A tryptophan near the start of the target's first helix stands out at this site: large, flat and aromatic, it offers a binder both a greasy surface and a polar edge. Around it lie other oily side chains, a few charged ones, and a loop rich in proline and leucine. The target is a Type III secretion protein, or perhaps one domain of it. The binder is a small helical protein that meets the site mainly with its third and fourth helices.

Every structure and every outcome here comes from computation; nothing has been measured at the bench, and whether any of these designs really binds is unknown.

The target sequence: MNATDKWLQWWAFAWRFAHPHWHTLDASPAEVRSLHASASTGFDIAPCLPCLPAASLMQLAQAPLSHYDALLQRVEHICRPTLPTTLDAAERLWCQRLGKVLRSQGWLEPADDVLQLLRAWVEPAVWQRLRLRFAPARIEALEQKPVPPISAAKLLTLWQTVLWHQLPADKESDHAVTPHD

The starting binder, which is the first baseline: MRERRRRRDKRLLRKIRFLLEKALNSDSSTVLRHFRYIKKYVSGRDYPSPAFIKALEYADAFFKQSPRFPTVETAKEQIRIILRLIRIFEREL

In silico complex, binder last:
């Protein structure tokens, strides 16, 4: 299945790729089948004609859950470099250099979830689907705050650069998606 | 029984695909009447496939938005995307 088909499958069936805690809905098998017809409502996803995104966004939507943690850890250090991190020295330096270029200190309040930057970058219809990759309690807390007012150009640079930095891991993750075939 | 449901849903998906392909080159009221008939025909049936229900959602969204596309080429681009989705939905059956 090519990248475009994987994106469209994810767009149509985002619920299938959701964090496990979304699947704890207390519903009968008949309600689950009916909810597939209306799954958008049960997950607060508006029906929307799909678009074909830039390659970086396609890569993000298709990334394994395990790689989201590594991605967000880097974004965290780019924006809040004084906070403790488990990144090695080379990765800390890389993040600090990018943070200086972007002038990203102050983009997030100390209590803000780093996911606010993802929410700020992607279009609302994409966010409605992409947020399912994360725990529902985390998303509920996050969405109580306004989207950070960061320029679209800086957000694009941040995410394209971090995702491009991750490319070798993404190829490795294709291998890791089916480790026990 | 499951195989009979799959054959039915595949046949109806092909009809939806045909209607989308005709939408720009035929009387849109005729196309809409056929599409509404398909929706009504399946609305009370038990256990329609999730893939077929998704195809109906995207077809419905397209027909609702089609008068508002700025150009025929924009509408054709959207049809091509939805037709790729319908192929994916057919594989899910």
């Amino acid at each position: 299945m090519n990248a475009t088909d994987k994106w469209l499958q994810w767009w149509a069936f985002a619920w299938r790729f959701a964090h496990p805690h979304w699947h704890t809905l207390d519903a009968s098998p008949a309600e689950v089948r009916s909810l597939h017809a209306s799954a958008s409502t049960g997950f607060d996803i508006a029906p929307c004609l799909p678009c074909l995104p830039a390659a970086s966004l396609m890569q993000l939507a298709q990334a394994p859950l395990s790689h989201y943690d590594a991605l967000l850890q880097r974004v965290e250090h780019i924006c809040r470099p004084t906070l403790p991190t488990t990144l090695d020295a080379a990765e800390r330096l890389w993040c600090q250099r990018l943070g200086k270029v972007l002038r990203s200190q102050g983009w997030l309040e100390p209590a803000d979830d780093v996911l606010q930057l993802l929410r700020a970058w992607v279009e609302p219809a994409v966010w409605q689907r992409l947020r399912l990759r994360f725990a529902p309690a985390r998303i509920e807390a996050l969405e109580q705050k306004p989207v950070p007012p960061i320029s679209a150009a800086k957000l694009l640079t941040l995410w394209q650069t971090v995702l491009w930095h991750q490319l070798p891991a993404d190829k490795e993750s294709d291998h890791a998606v089916t480790p026990h075939d | 029984m499951r195989e009979r449901r799959r054959r039915r849903d595949k046949r109806l998906l092909r009809k939806i695909r045909f209607l989308l392909e005709k939408a720009l080159n035929s009387d849109s009221s005729t196309v809409l009447r056929h599409f509404r008939y398909i929706k009504k025909y399946v609305s009370g049936r038990d256990y329609p496939s999730p893939a077929f229900i998704k195809a109906l959602e995207y077809a419905d969204a397209f027909f609702k938005q089609s008068p508002r596309f700025p150009t025929v080429e924009t509408a054709k681009e959207q049809i091509r995307i939805i037709l790729r989705l319908i192929r994916i939905f057919e594989r899910e059956l």

The tryptophan is the target's Trp11. In the starting model, the binder's Tyr58 reaches it, while Leu85 and Ile81 cover the target's Leu8 and Pro50. Each round changes one or two binder residues and compares the result with the baseline, the best design so far.

## Round 1: isoleucine in place of Gln65

Gln65 sits on the binder's third helix, against the target's Leu49. Would a purely greasy side chain serve better there? The change is predicted to leave binding about the same, so the baseline stays. Gln65 rests on Leu49 in the old model, and Ile65 does so in the new one. Probably either side chain offers enough carbon surface to cover a leucine, so losing the polar end matters little.

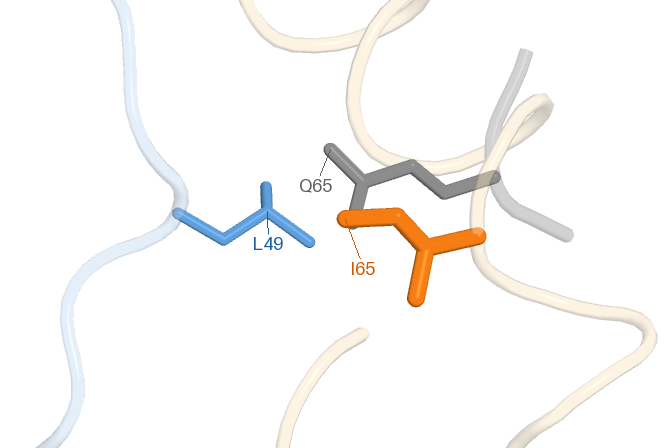
Isoleucine in place of Gln65 beside the target's Leu49, with the old side chain in gray, the new one in orange and the target's residue in blue. Here and below, any dashes link polar atoms that lie close in one sampled model; the text goes by what most predictions agree on, which may be fewer bonds.

## Round 2: threonine in place of Tyr58

What happens if the binder's partner for Trp11 becomes small? With threonine in place of Tyr58, on helix 3, the binder is predicted to bind more weakly, and the baseline is kept. Tyr58 hydrogen-bonds to the target's Trp11 and lies against Trp11, Ala12 and Pro50. Thr58 has only a slight contact with Leu49. The whole binder also shifts, and Ile81 loses its contact with the target's Leu8. A likely reason is size: threonine has no aromatic ring with which to cover this surface.

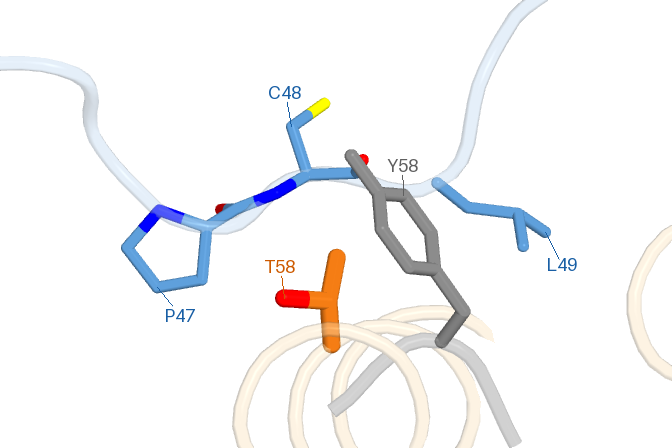
Threonine in place of Tyr58, with the old binder laid onto the new pose, near the target's Pro47, Cys48 and Leu49.

## Round 3: threonine in place of Arg84

Arg84, on helix 4, forms a salt bridge with the target's Asp5 and lies along Thr4 and Leu8. Does the design depend on that charge? Apparently not much: with threonine here, predicted affinity is essentially unchanged, and the baseline stands. Thr84 keeps the contact with Leu8 but gives up the salt bridge and Thr4. One inference is that this charge pair adds little overall, perhaps because both partners must shed water to meet.

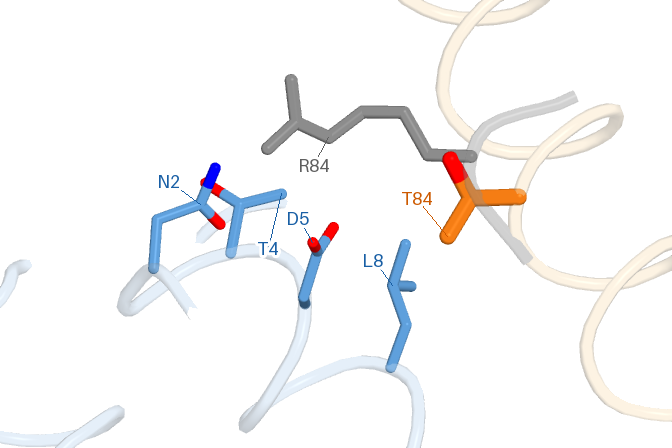
Threonine in place of Arg84, near the target's Asn2, Thr4, Asp5 and Leu8.

## Round 4: methionine in place of Phe62

Phe62, on helix 3, makes only light contact with the target's Leu49. Can a flexible, non-aromatic side chain take its place? Methionine here is expected to reduce affinity, so the baseline does not move. Met62 has no lasting contact with the target at all. The lost contact is small, but it fits the idea that a rigid aromatic ring holds this spot better than a floppy chain.

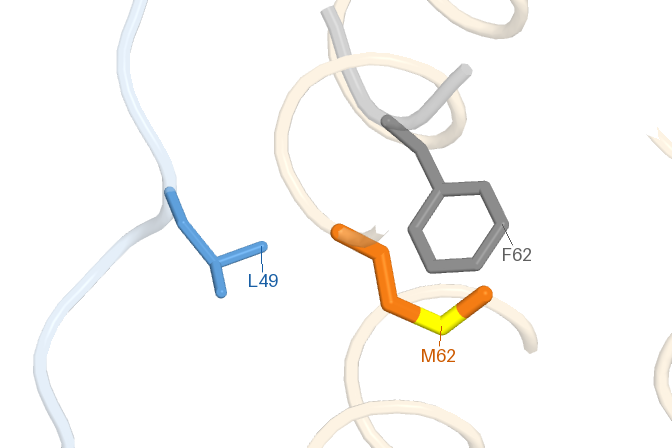
Methionine in place of Phe62, near the target's Leu49.

## Round 5: glutamine in place of Phe69, phenylalanine in place of Leu85

Two changes arrive together: Phe69, in a loop, becomes polar, and Leu85, on helix 4, becomes aromatic. How does the pair fare? The modelled interface deteriorates, and the baseline remains. Before the changes, Phe69 lightly touches the target's Leu49, while Leu85 sits against Leu8 and Pro50. Afterwards the model no longer places the binder dependably, so there are no new contacts to interpret. Lost greasy surface at 69 or added bulk at 85 could each be to blame; this round cannot separate them.

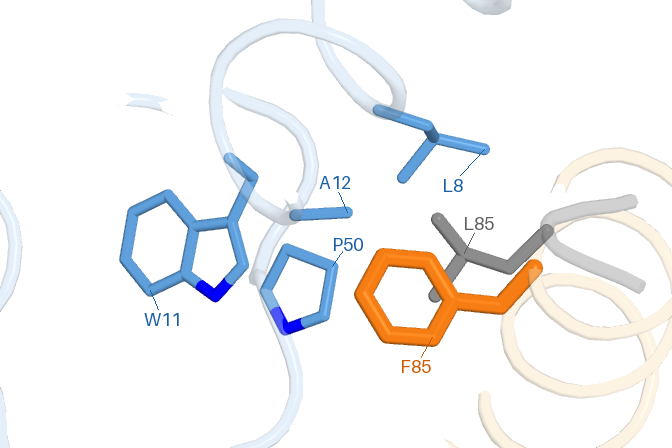
Phenylalanine in place of Leu85, near the target's Leu8, Trp11, Ala12 and Pro50.

## Round 6: tryptophan in place of Phe69, aspartate in place of Glu92

Now Phe69 becomes a larger aromatic, and Glu92, on helix 4, becomes a shorter acid. Does the interface accept both? Together they are predicted to diminish binding, and the baseline is retained. Glu92 starts with a salt bridge to the target's Arg16, a hydrogen bond to Gln9 and a contact with Phe13. The new placement is too uncertain to show what replaces these. Aspartate keeps the negative charge but has less reach, which may matter; the tryptophan could equally be at fault.

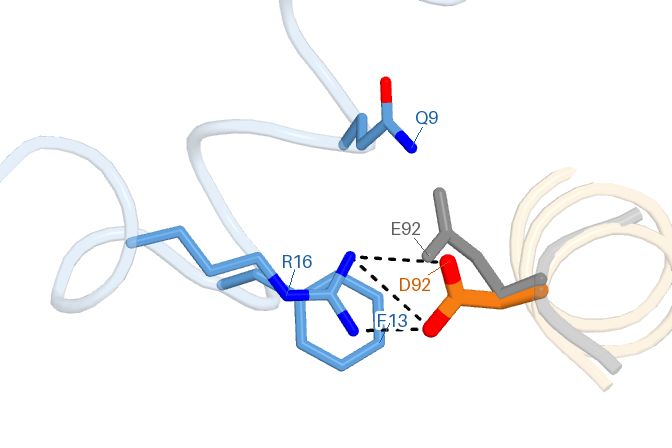
Aspartate in place of Glu92, near the target's Gln9, Phe13 and Arg16.

## Round 7: tryptophan in place of Ile81

Ile81, on helix 4, touches three greasy target residues: Leu8, Pro50 and Leu52. Would a much bigger greasy side chain cover them better? The prediction is weaker binding, and the baseline holds its place. With Trp81 the model offers no reliable arrangement of the two proteins. The chemistry still suits an oily surface, so the likelier problem is size, with too little room for two fused rings where isoleucine sat.

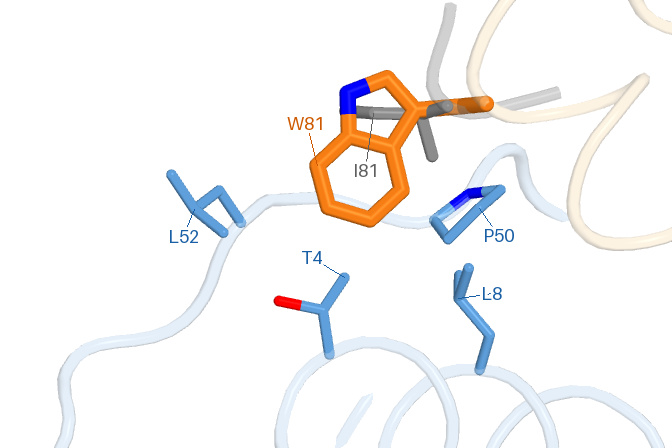
Tryptophan in place of Ile81, near the target's Thr4, Leu8, Pro50 and Leu52.

## Round 8: tyrosine in place of Pro50, asparagine in place of Phe89

The binder's own Pro50, on helix 3, has no lasting contact with the target, whereas Phe89, on helix 4, lies on the target's Ala12 and Phe13. What if the first becomes aromatic and the second polar? The modelled interface deteriorates markedly, leaving the baseline as it was. No trustworthy pose emerges from which to read new contacts. Asparagine would be a poor match for a greasy patch, which may explain part of the loss, but the tyrosine was never tested separately.

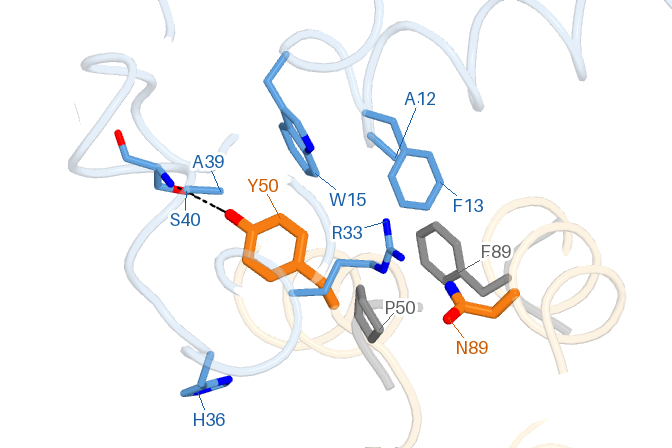
Tyrosine in place of the binder's Pro50 and asparagine in place of Phe89, near target residues including Ala12, Phe13, Ala39 and Ser40.

## Round 9: threonine in place of Lys54

Lys54, on helix 3, lightly touches the target's Ala12, Phe13 and Ser40. Is a short, uncharged side chain more useful there? Predicted binding comes out level, and the baseline is not replaced. The side chain of Thr54 hydrogen-bonds to the backbone of the target's Ala37, and Phe62 now rests on Leu49. Against that, Tyr58 loses its contact with the target's Pro50. Perhaps these gains and losses cancel.

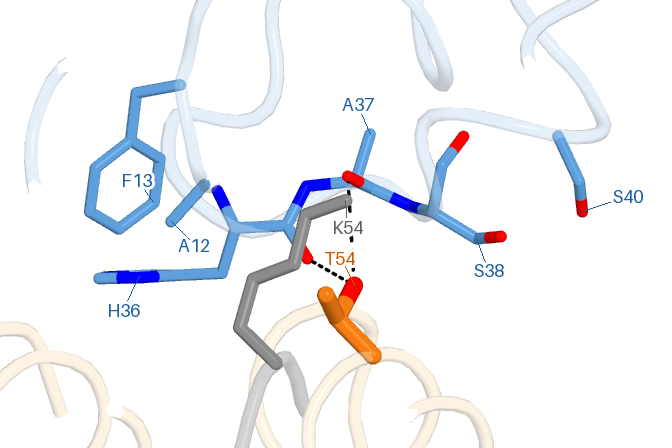
Threonine in place of Lys54, near target residues including Ala12, Phe13, Ala37 and Ser40.

## Round 10: glutamate in place of Leu85

Can Leu85, which lies against the target's Leu8 and Pro50, be replaced by a charged residue? Glutamate is expected to reduce affinity sharply, and the baseline carries on. The model loses its grip on how the partners fit together. The likely reason is simple: a negative charge is costly to bury against leucine and proline, which offer it nothing to pair with.

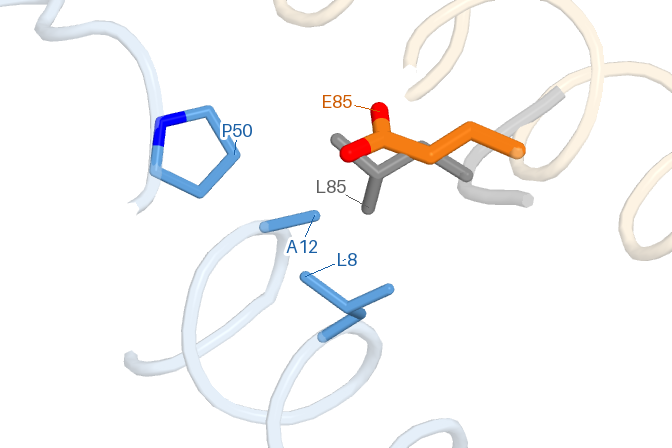
Glutamate in place of Leu85, with the variant laid onto the earlier design's pose, near the target's Leu8, Ala12 and Pro50.

## Round 11: phenylalanine in place of Tyr47

Tyr47, in a loop, lies along the target's Arg33. Does its hydroxyl matter? Removing it is predicted to make no real difference, so the baseline is unchanged. Phe47 has no lasting contact with the target, yet the prediction does not suffer. The inference is that the contact with Arg33 contributes little in this design.

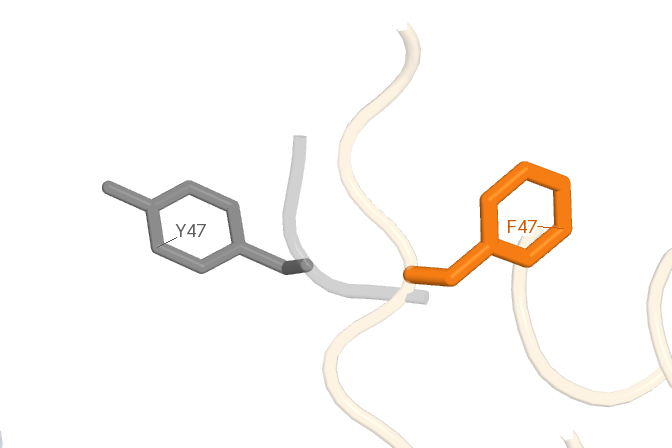
Phenylalanine in place of Tyr47, with the old binder laid onto the new pose; no target residue is close enough to be drawn.

## Round 12: glutamate in place of His34

His34, on helix 2, has no lasting contact with the target. Could a negative charge there still be felt? The computed affinity stays about where it was, and so does the baseline. Glu34 makes no lasting contact either. Being away from the interface is probably why the swap matters so little.

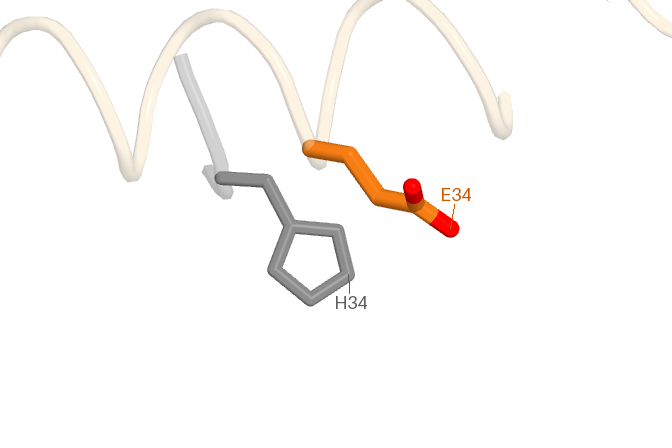
Glutamate in place of His34; no target residue is close enough to be drawn.

## Round 13: aspartate in place of Lys54, valine in place of Ile82

Position 54 now switches from positive to negative, while Ile82, which rests on the target's Leu49 from helix 4, loses a little bulk. What does the pair do? It is predicted to boost binding by a large margin, and this design becomes the new baseline. Asp54 hydrogen-bonds to the target's Ser40, and Val82 touches Leu49 only lightly. The binder also shifts: Tyr58 trades the target's Pro50 for Pro47, and Phe62 settles on Leu49. An acid suits a serine well, but a hydrogen bond from Thr54 brought no gain earlier, so that alone may not be the explanation. The two changes share the credit.

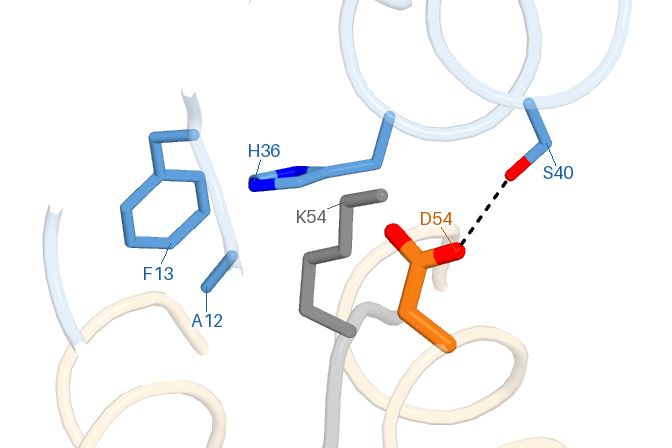
Aspartate in place of Lys54, near the target's Ala12, Phe13, His36 and Ser40.

## Round 14: phenylalanine in place of Leu85

This change appeared before with a partner. On the new baseline, what does it do alone? It is predicted to weaken binding greatly, and the baseline keeps Leu85. Leucine sits neatly against the target's Leu8 and Pro50; with phenylalanine, the modelled placement becomes unreliable. Since both side chains are greasy, the extra bulk is the likelier trouble. Here, at least, phenylalanine at 85 is harmful without any help.

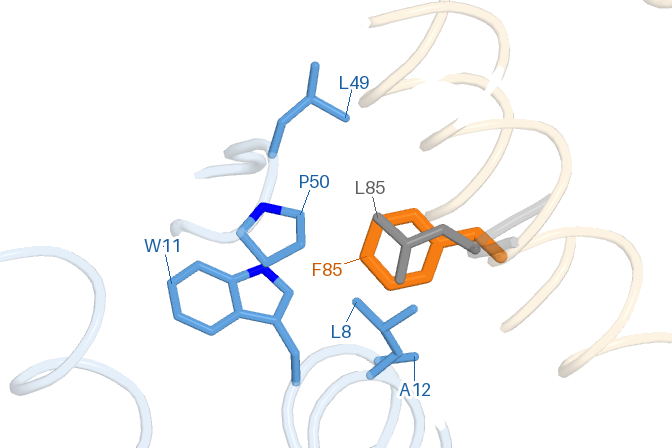
Phenylalanine in place of Leu85 on the new baseline, near the target's Leu8, Trp11, Ala12, Leu49 and Pro50.

## Round 15: valine in place of Ala51

Ala51, on helix 3, has no lasting contact with the target. Is there something to gain from a slightly larger greasy side chain? The modelled interface improves, and valine joins the baseline. Val51 now lies on the target's Phe13. Nearby, the binder's Pro50 gains a backbone-to-backbone hydrogen bond with Ala39 and, like Asp54, packs against it. Ala61 loses its contact with Leu49. The plausible reason is that valine's added carbon surface can cover part of an aromatic ring that alanine left alone.

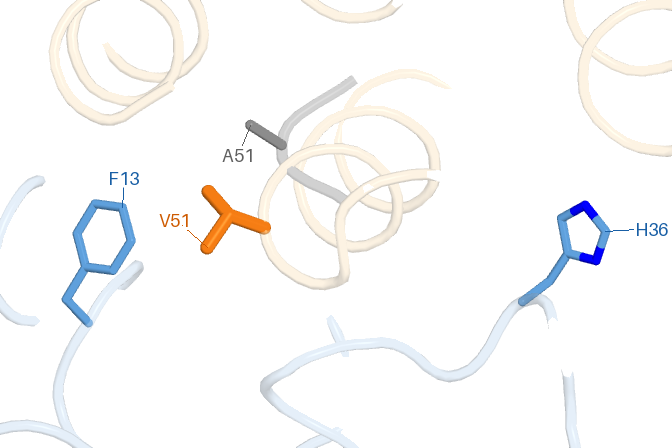
Valine in place of Ala51, near the target's Phe13 and His36.

## Round 16: methionine in place of Pro48

Pro48, in the loop before helix 3, rests on the target's His36. Would a longer, more flexible side chain hold it better? No change in binding is predicted beyond the negligible, and the baseline keeps its proline. Met48 also rests on His36. Ile53 gains a contact with Ala37, while Tyr47 loses Leu35 and Arg84 loses a hydrogen bond to Asn2. With the main contact preserved, a level result is unsurprising.

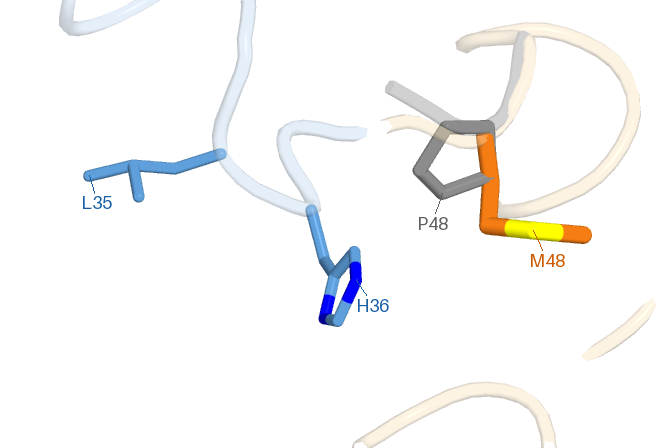
Methionine in place of Pro48, near the target's Leu35 and His36.

## Round 17: glutamine in place of Val42, asparagine in place of Gln65

Val42, on helix 2, hydrogen-bonds to the target's His36 through its backbone, and Gln65 still covers Leu49. Can both positions take these polar side chains? The pair is predicted to bind more weakly, so the baseline is left alone. Gln42 only grazes His36, without the backbone hydrogen bond, whereas Asn65 still covers Leu49. Glu92 gains a hydrogen bond to Gln9, but Arg84 loses one to Asn2. The lost bond at 42 may contribute, though the round does not isolate it.

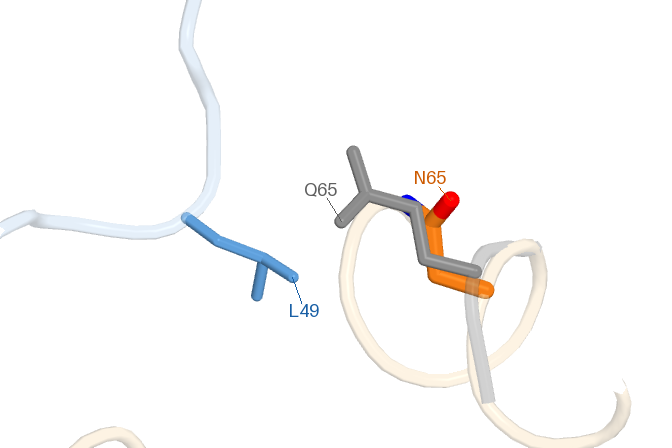
Asparagine in place of Gln65, near the target's Leu49.

## The best design

The best design overall is the baseline from round 15. It carries aspartate at 54, valine at 82 and valine at 51, and is predicted to bind far more tightly than the starting binder.

The final binder: MRERRRRRDKRLLRKIRFLLEKALNSDSSTVLRHFRYIKKYVSGRDYPSPVFIDALEYADAFFKQSPRFPTVETAKEQIRIVLRLIRIFEREL

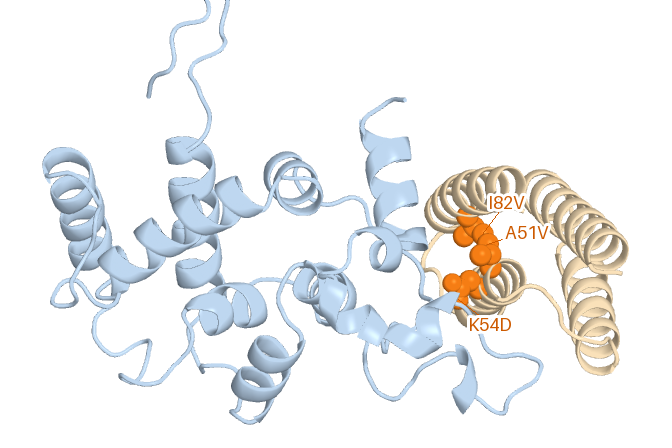
The whole final complex, with the target in pale blue, the binder in pale orange and the side chains that differ from the start as orange spheres.

## What this target wants from a binder

The predictions favor a well-fitted greasy core on helix 4. Leucine at 85 meets the target's Leu8 and Pro50; a charge is strongly disfavored there, and so is phenylalanine. Isoleucine at 81 covers the same pair plus Leu52, and tryptophan appears too big. Phe89 lies on Ala12 and Phe13; its replacement by asparagine failed only alongside another change, so its importance is likely rather than shown.

On helix 3, the predictions favor a large aromatic at 58. In the final model, Tyr58 lies against Trp11, Pro47 and Cys48, and hydrogen-bonds to Arg129 and the backbone of Trp11. Phenylalanine at 62 is preferred to methionine beside Leu49, and valine at 51 to alanine beside Phe13. Aspartate at 54 suits the serines at 38 and 40, but its gain came together with valine at 82.

Charge at the edges calls for more caution. Glu92 faces Arg16 sensibly, yet its shortening was never tested alone. Arg84 pairs with Asp5, but threonine did about as well in the starting design. Positions 34, 47 and 48 tolerated the single changes tried, as did 65 with isoleucine, so they look like poor places to seek large gains. Above all, avoid burying charge against Leu8 and Pro50, or forcing bulky rings into spaces that leucine and isoleucine already fill.